# Reading a minibinder's interface with endonuclease YncB

The target is endonuclease YncB (thermonuclease family) from Pseudomonadota.

Target sequence: MAVAQYDWSGNAGRMGDEAATPAPIANSRNISGRATVIDGDTLAVAGHRARIRLFGIDAPESSQPCLDGKGRRYDCGGRATASLAQLIGRDGNVVCRTKDVDAYQRLVAECGTAAGVSLNREMVRAGWAIDYVRYSGGRYSVEQRDARIARRGLWAGTFDAPAEWRQRSLK

Starting minibinder: DDDDADLDNRDLILSMIMTDVLVLVYKASPDRIREIHRGYHEIYPEDSKEMEREIINFVAKHLGKSPKEVYEAYKEQAKENFKQR

Backbone model:
């Protein structure tokens, strides 16, 4: 029946915030299918031409240098890409609820697995993406703090916010 | 325009400090923090330069605290976070 209202933005096993979300999702579209990971915050879904940009998070770029806990350079973009692939798993199927279209014609979406695991939230919890507060309003701040305190992913070392690195690299 | 890159790092730092304030100073549970943020994203910043003030005012309103009180907690937490680095 009406499955268009499923909210992947919530944590698995916690439905309180999702249950309070208004039923109408104005002009949102659900897109589902087997995903191909492009990078830590971008994926493609089989049968759909537009790429999906994960809402409210920002992952390191493929060329972005990071420093590990010993101050050594490492490929944090590659690690973020691998983390997203691992979250999706061998099944490969995702469901995305679109929220917007960005300037690059990507669908900006909250995505999850069939089991209800939010990819957006879990990328932040794993420490391979930051809470992009300008867009999320702090939606993933708890997961970010958890990752930071546990020194997971990016938080085990030093990194620039990916947006800042992108701006400097274009110069 | 170089300010846009600096603002992105500032936004990350602001988010970290404010979340620490909510947890450490106000003892907010994860569910409480998520409840605050559920309404918070409706304050979509038009200008990054105003984001700190808007976040502090929103948090103060939600907690029933004065903005001055929350701002002072924020400043103190920022000092603590810097010392631990």
């Amino acid at each position: 029946m009406a499955v268009a209202q499923y909210d992947w933005s919530g944590n698995a096993g916690r439905m309180g915030d999702e249950a309070a979300t208004p039923a109408p999702i104005a002009n949102s579209r659900n897109i589902s299918g087997r995903a191909t990971v492009i990078d830590g915050d971008t994926l493609a879904v089989a049968g759909h031409r537009a790429r999906i940009r994960l809402f409210g998070i920002d992952a390191p770029e493929s060329s972005q240098p990071c420093l590990d806990g010993k101050g050594r350079r490492y490929d944090c973009g590659g690690r973020a890409t691998a983390s997203l692939a691992q979250l999706i798993g061998r099944d490969g199927n995702v469901v995305c609820r679109t929220k917007d279209v960005d300037a690059y014609q990507r669908l900006v979406a909250e995505c999850g697995t069939a089991a209800g695991v939010s990819l957006n939230r879990e990328m932040v919890r794993a420490g391979w993406a930051i809470d992009y507060v300008r867009y999320s309003g702090g939606r993933y701040s708890v997961e970010q703090r958890d990752a930071r305190i546990a020194r997971r992913g990016l938080w085990a070392g030093t990194f620039d916010a990916p947006a800042e690195w992108r701006q400097r690299s274009l110069k | 325009d170089d300010d846009d890159a600096d603002l992105d790092n500032r936004d990350l730092i602001l988010s970290m400090i404010m979340t620490d304030v909510l947890v450490l100073v106000y003892k907010a549970s994860p569910d409480r923090i998520r409840e605050i943020h559920r309404g918070y994203h409706e304050i979509y910043p038009e200008d990054s330069k105003e984001m700190e003030r808007e976040i502090i005012n929103f948090v103060a309103k939600h907690l029933g605290k004065s903005p001055k009180e929350v701002y002072e907690a924020y400043k103190e937490q920022a000092k603590e976070n810097f010392k631990q680095r």

Every structure and binding effect here is a computer prediction, not a measurement.

## The first helix and the loop around target Asp131

Round 1 puts glutamine in place of Leu12, in the binder's first helix. Versus the starting sequence, this variant is predicted to be the much stronger binder. Leucine lies against target Ile130, Trp155 and Phe159. Glutamine instead hydrogen-bonds to the backbone of target Asp131 and Val133 and rests against Val133, so its amide plausibly offers an anchor that leucine cannot. The binder also shifts, easing its Asp6 away from the like charge of target Glu164, while its Asp8 and Asn9 lose contacts with target Ala163 and Ala161. The gain need not come from hydrogen bonding alone. This variant becomes the parent sequence.

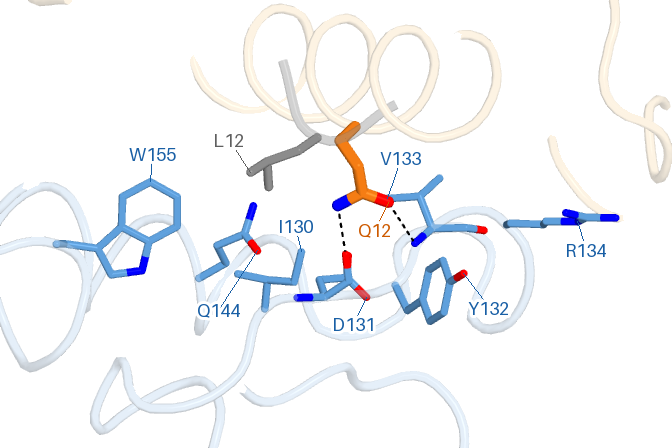
Glutamine (orange) in place of Leu12 (gray), with target residues in blue, including Ile130, Asp131, Val133 and Trp155. Only one of the repeated predictions is pictured each time, with dashes for its possible hydrogen bonds; a bond that most other predictions lack is treated as absent in the text.

## The surface around target Val142 and Arg145

Round 2 tries serine in place of Ile33, in the binder's second helix. Modeling suggests that the binder loses a great deal of affinity. Isoleucine sits against target Val142, whereas serine only grazes it and neighboring Ser141. The binder moves, picking up contacts elsewhere but losing the hydrogen bond from its His37 to target Ser141. A small polar group probably covers the hydrophobic valine poorly.

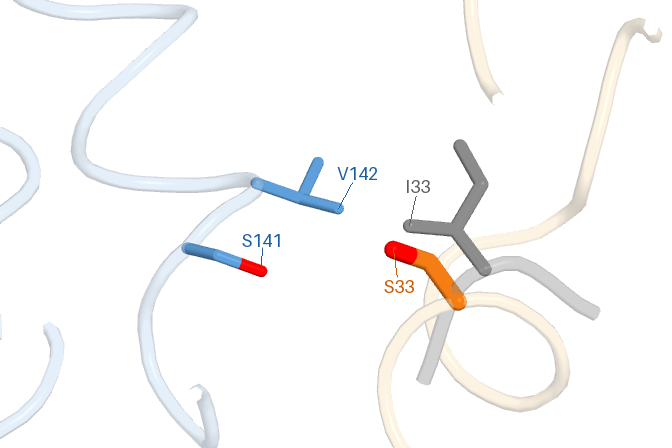
Serine in place of Ile33, with target Ser141 and Val142.

Round 3 tries glutamine in place of Ile33. With the parent sequence as reference, computed affinity drops sharply. Glutamine does reach target Val142, but the binder shifts and its Thr19 comes off target Ser141. Taken with serine, this suggests that the site favors a branched hydrocarbon, and that reach alone is not enough. Ile33 stays.

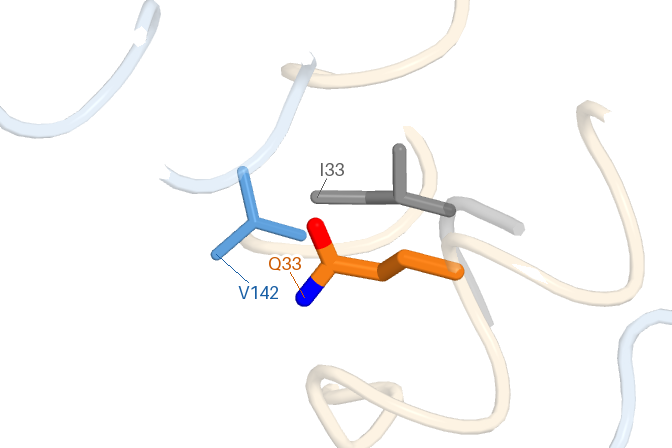
Glutamine in place of Ile33 near target Val142, with the parent overlaid on the new pose.

Round 4 puts alanine in place of Asp20, in the binder's first helix. In the model, the variant falls far short of the parent sequence. Aspartate forms salt bridges with target Arg145 and Arg148, while alanine makes no lasting contact and the binder sits differently on the target. That charge pairing likely helps set the binder's orientation, and Asp20 is kept.

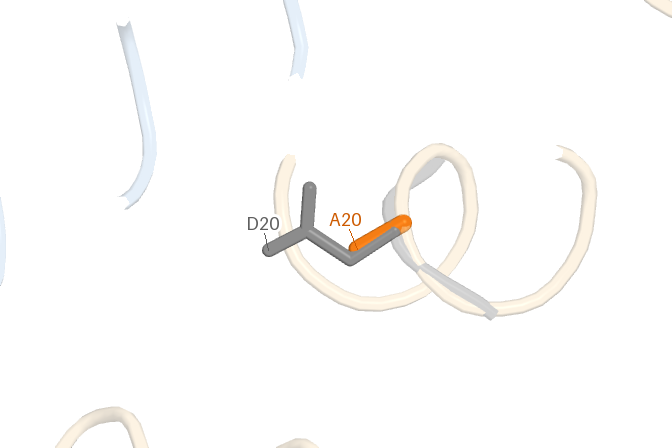
Alanine in place of Asp20, with the parent overlaid on the new pose and no target residue near enough to draw.

Round 5 tries leucine in place of Pro30, in the binder's second helix. Predicted binding after this edit: greatly reduced, tentatively. Proline rests against target Val142, but the variant cannot be placed reliably, so there are no new contacts to interpret. Proline's compact ring or its restraint on the backbone may matter. The parent sequence keeps it.

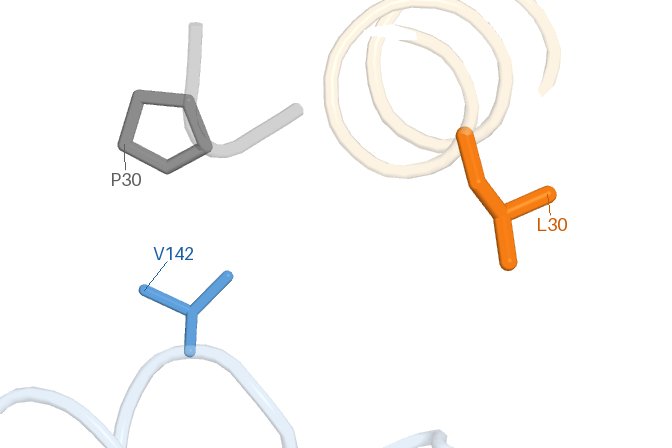
Leucine in place of Pro30 near target Val142, with the variant overlaid on the parent's pose.

## The binder loop beside target Arg134

Round 6 puts proline in place of Asp47, in a binder loop. Versus the parent sequence, the variant is expected to be the stronger binder. Aspartate forms a salt bridge with target Arg134, whereas proline has no persistent partner, and binder Glu46 takes over the bridge. Binder Ala5 and Met16 gain contacts with target Gln167 and Trp155, respectively, while binder His37 loses its hydrogen bond to target Ser141. Proline may stiffen the loop in a useful shape, though the contacts do not establish that. Pro47 is carried forward.

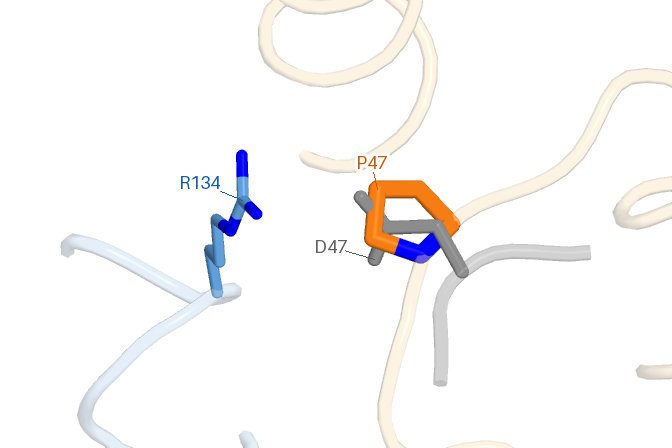
Proline in place of Asp47, with target Arg134.

Round 7 tries lysine in place of Glu46, next door in the loop. Modeling suggests that the binder retains its affinity. The salt bridge to target Arg134 disappears, and lysine finds no stable contact. Since even a charge reversal is tolerated, this bridge probably adds little and is unlikely to explain the previous gain. The parent sequence keeps Glu46.

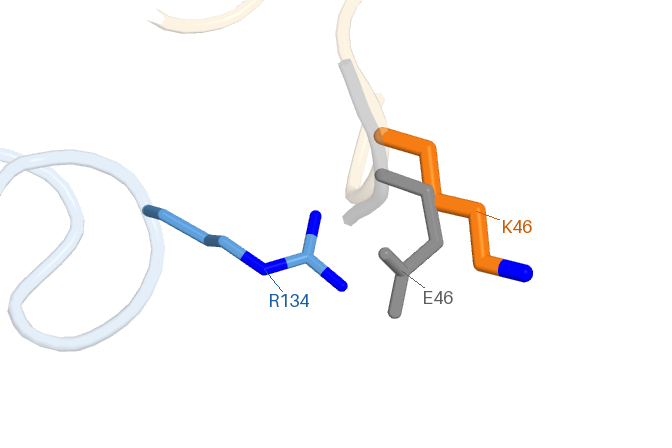
Lysine in place of Glu46, with target Arg134.

## Along the binder's first helix

Round 8 puts tyrosine in place of Val23. Relative to the parent sequence, predicted affinity decreases steeply. Both side chains lie against target Arg145, but the binder shifts with tyrosine. The larger ring may fit poorly beside an arginine that also pairs with binder Asp20, although the contacts alone do not explain the loss. Val23 stays.

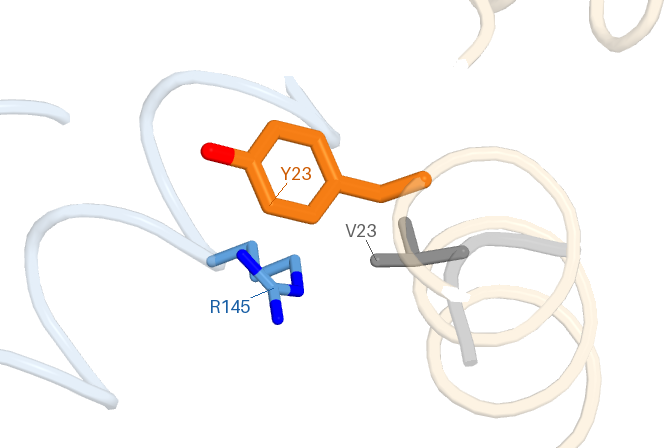
Tyrosine in place of Val23, with target Arg145.

Round 9 tries leucine in place of Asp2, near the binder's N-terminus. With this edit, the modeled binder appears to match the parent sequence. Aspartate only brushes target Gln167, and leucine makes no consistent contact. The position seems too peripheral for either charge or hydrophobicity to count, and the edit is not kept.

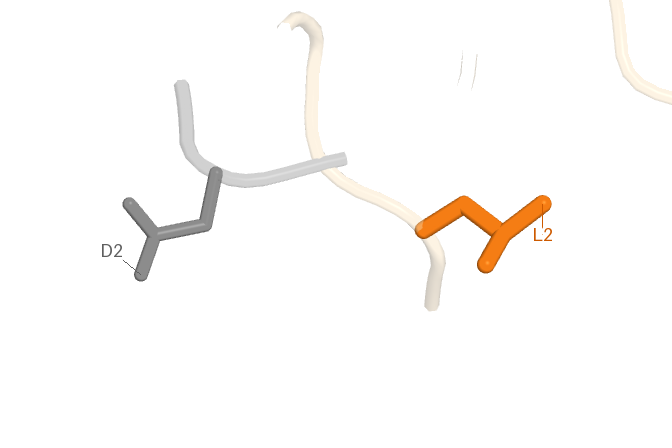
Leucine in place of Asp2, with the parent overlaid on the new pose and no target residue within drawing range.

Round 10 puts lysine in place of Leu24. Computed binding afterward: about unchanged. Either side chain just skims target Arg145, which may be why a positive charge is tolerated near that arginine. Binder Ala5 loses its contact with target Gln167 at no evident cost. Leu24 remains.

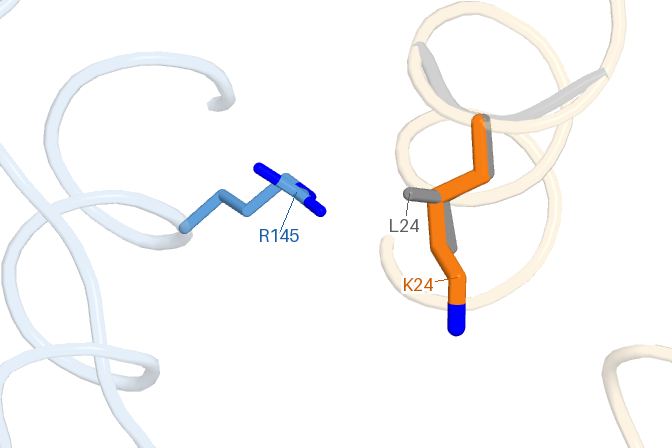
Lysine in place of Leu24 near target Arg145, with the parent overlaid on the new pose.

Round 11 tries phenylalanine in place of Gln12. Against the parent sequence, the variant is predicted to be about as good a binder. Glutamine's hydrogen bonds to the backbone of target Asp131 and Val133 give way to ring contacts with target Ile130, Gln144, Trp155 and Ala161. So round 1 does not show that this site requires polarity. It seems to accept either backbone hydrogen bonding or broad aromatic packing, and leucine may be too small to match the latter. Gln12 stays.

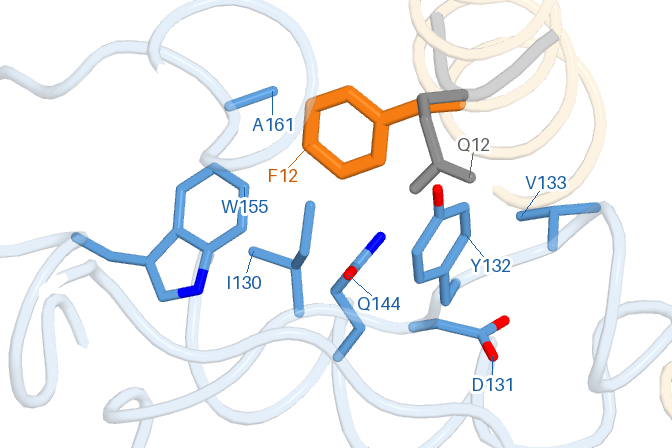
Phenylalanine in place of Gln12, with target residues including Ile130, Asp131, Val133, Gln144, Trp155 and Ala161.

## Near target Gln167, Val133 and Arg134

Round 12 puts aspartate in place of Ala5, early in the binder's first helix. Modeling indicates that affinity holds about level. A simple contact with target Gln167 becomes a hydrogen bond, and the binder shifts. A bond near the edge of an interface may merely replace one to water, which would explain the lack of benefit. Ala5 is retained.

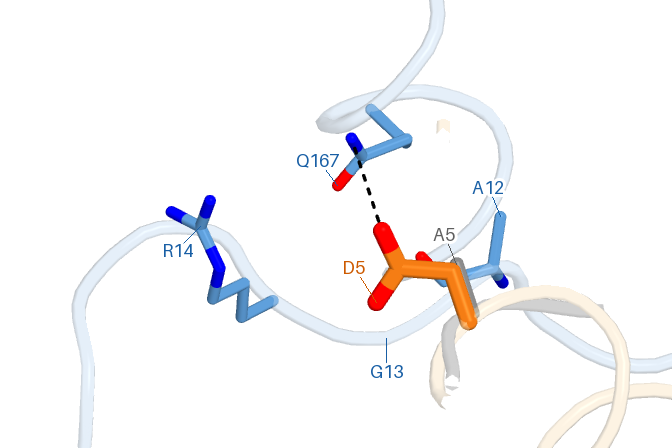
Aspartate in place of Ala5 near target Ala12, Gly13, Arg14 and Gln167, with the parent overlaid on the new pose.

Round 13 tries arginine in place of Asp11, in the same helix. With the parent sequence as reference, predicted affinity increases. Both residues lean on target Val133, and arginine adds no salt bridge. The binder shifts, however, so that its Thr19 and His37 hydrogen-bond to target Ser141, while its Ala5 loosens from target Gln167. The benefit may therefore come indirectly, through better seating elsewhere. Arg11 joins the parent sequence.

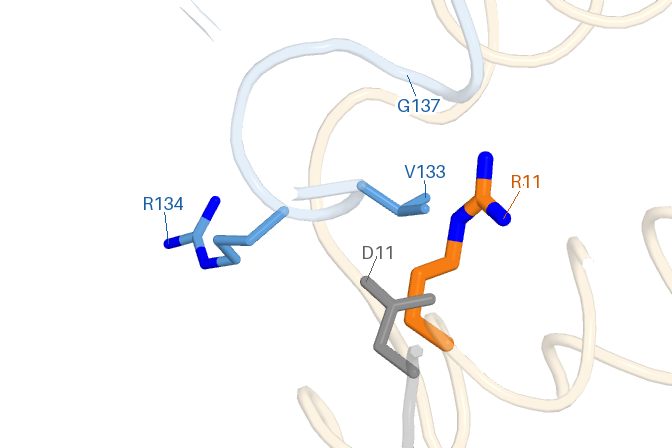
Arginine in place of Asp11, with target Val133, Arg134 and Gly137.

Round 14 puts glutamate in place of Asp8, also in the first helix. In the prediction, the variant keeps pace with the parent sequence. Either acid lies along target Arg134 and forms a salt bridge with it, so side-chain length seems to matter little. A shift brings binder Ala5 against target Gln167 and binder Leu24 against target Arg145, without apparent reward. Asp8 stays.

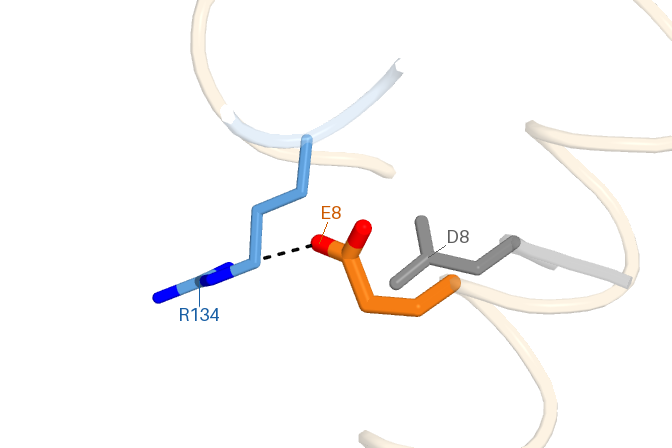
Glutamate in place of Asp8, with target Arg134.

Round 15 tries threonine in place of Ala5. Expected binding after the edit: essentially the same. The binder shifts, but threonine, like alanine in this parent sequence, makes only glancing contact with target Gln167. Together with the aspartate result, this points to a permissive position. The edit is set aside.

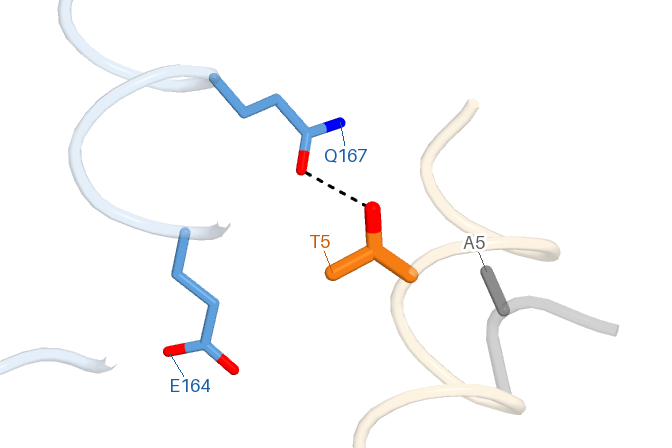
Threonine in place of Ala5, with target Glu164 and Gln167.

Round 16 puts alanine in place of Glu46, in the binder loop. Versus the parent sequence, the variant is predicted to bind about equally well. The salt bridge to target Arg134 is lost, alanine makes no sustained contact, and the binder shifts. As with lysine, the bridge looks dispensable, perhaps because binder Asp8 also pairs with that arginine. Glu46 is kept.

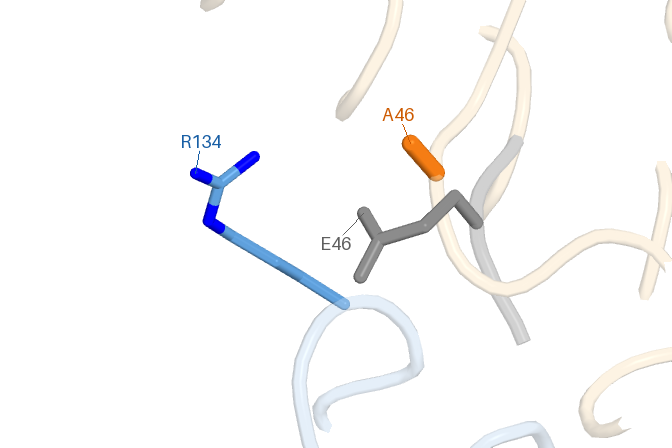
Alanine in place of Glu46, with target Arg134.

## The whole interface

The best design of the series carries glutamine in place of Leu12, proline in place of Asp47 and arginine in place of Asp11. It is predicted to bind far better than the starting sequence, and its interface is modeled with confidence.

Final sequence: DDDDADLDNRRQILSMIMTDVLVLVYKASPDRIREIHRGYHEIYPEPSKEMEREIINFVAKHLGKSPKEVYEAYKEQAKENFKQR

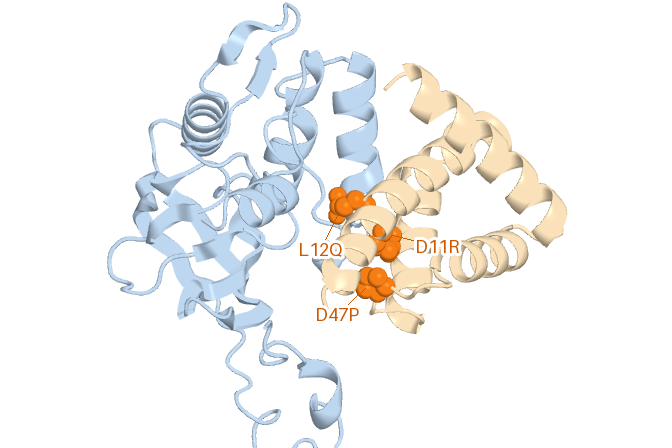
The final complex, with the target in pale blue, the binder in pale orange and side chains that differ from the start as orange spheres.

The predictions favor a binder that covers target Val142 with Ile33 and Pro30, presents the acid of Asp20 to target Arg145 and Arg148, and keeps a compact Val23 against target Arg145. At binder position 12, they favor either glutamine reaching the backbone of target Asp131 and Val133 or phenylalanine lying against target Ile130 and Trp155. They also favor binder Pro47 and Arg11, possibly for loop shape and overall seating, with Arg11 accompanied by hydrogen bonds from binder Thr19 and His37 to target Ser141.

The edits to avoid in the binder, by these models, are a polar residue at position 33, removal of the acid at 20, leucine at 30 and a bulky ring at 23. Positions 2, 5, 24 and 46 tolerate the edits tried without improving, and position 8 accepts either acid opposite target Arg134.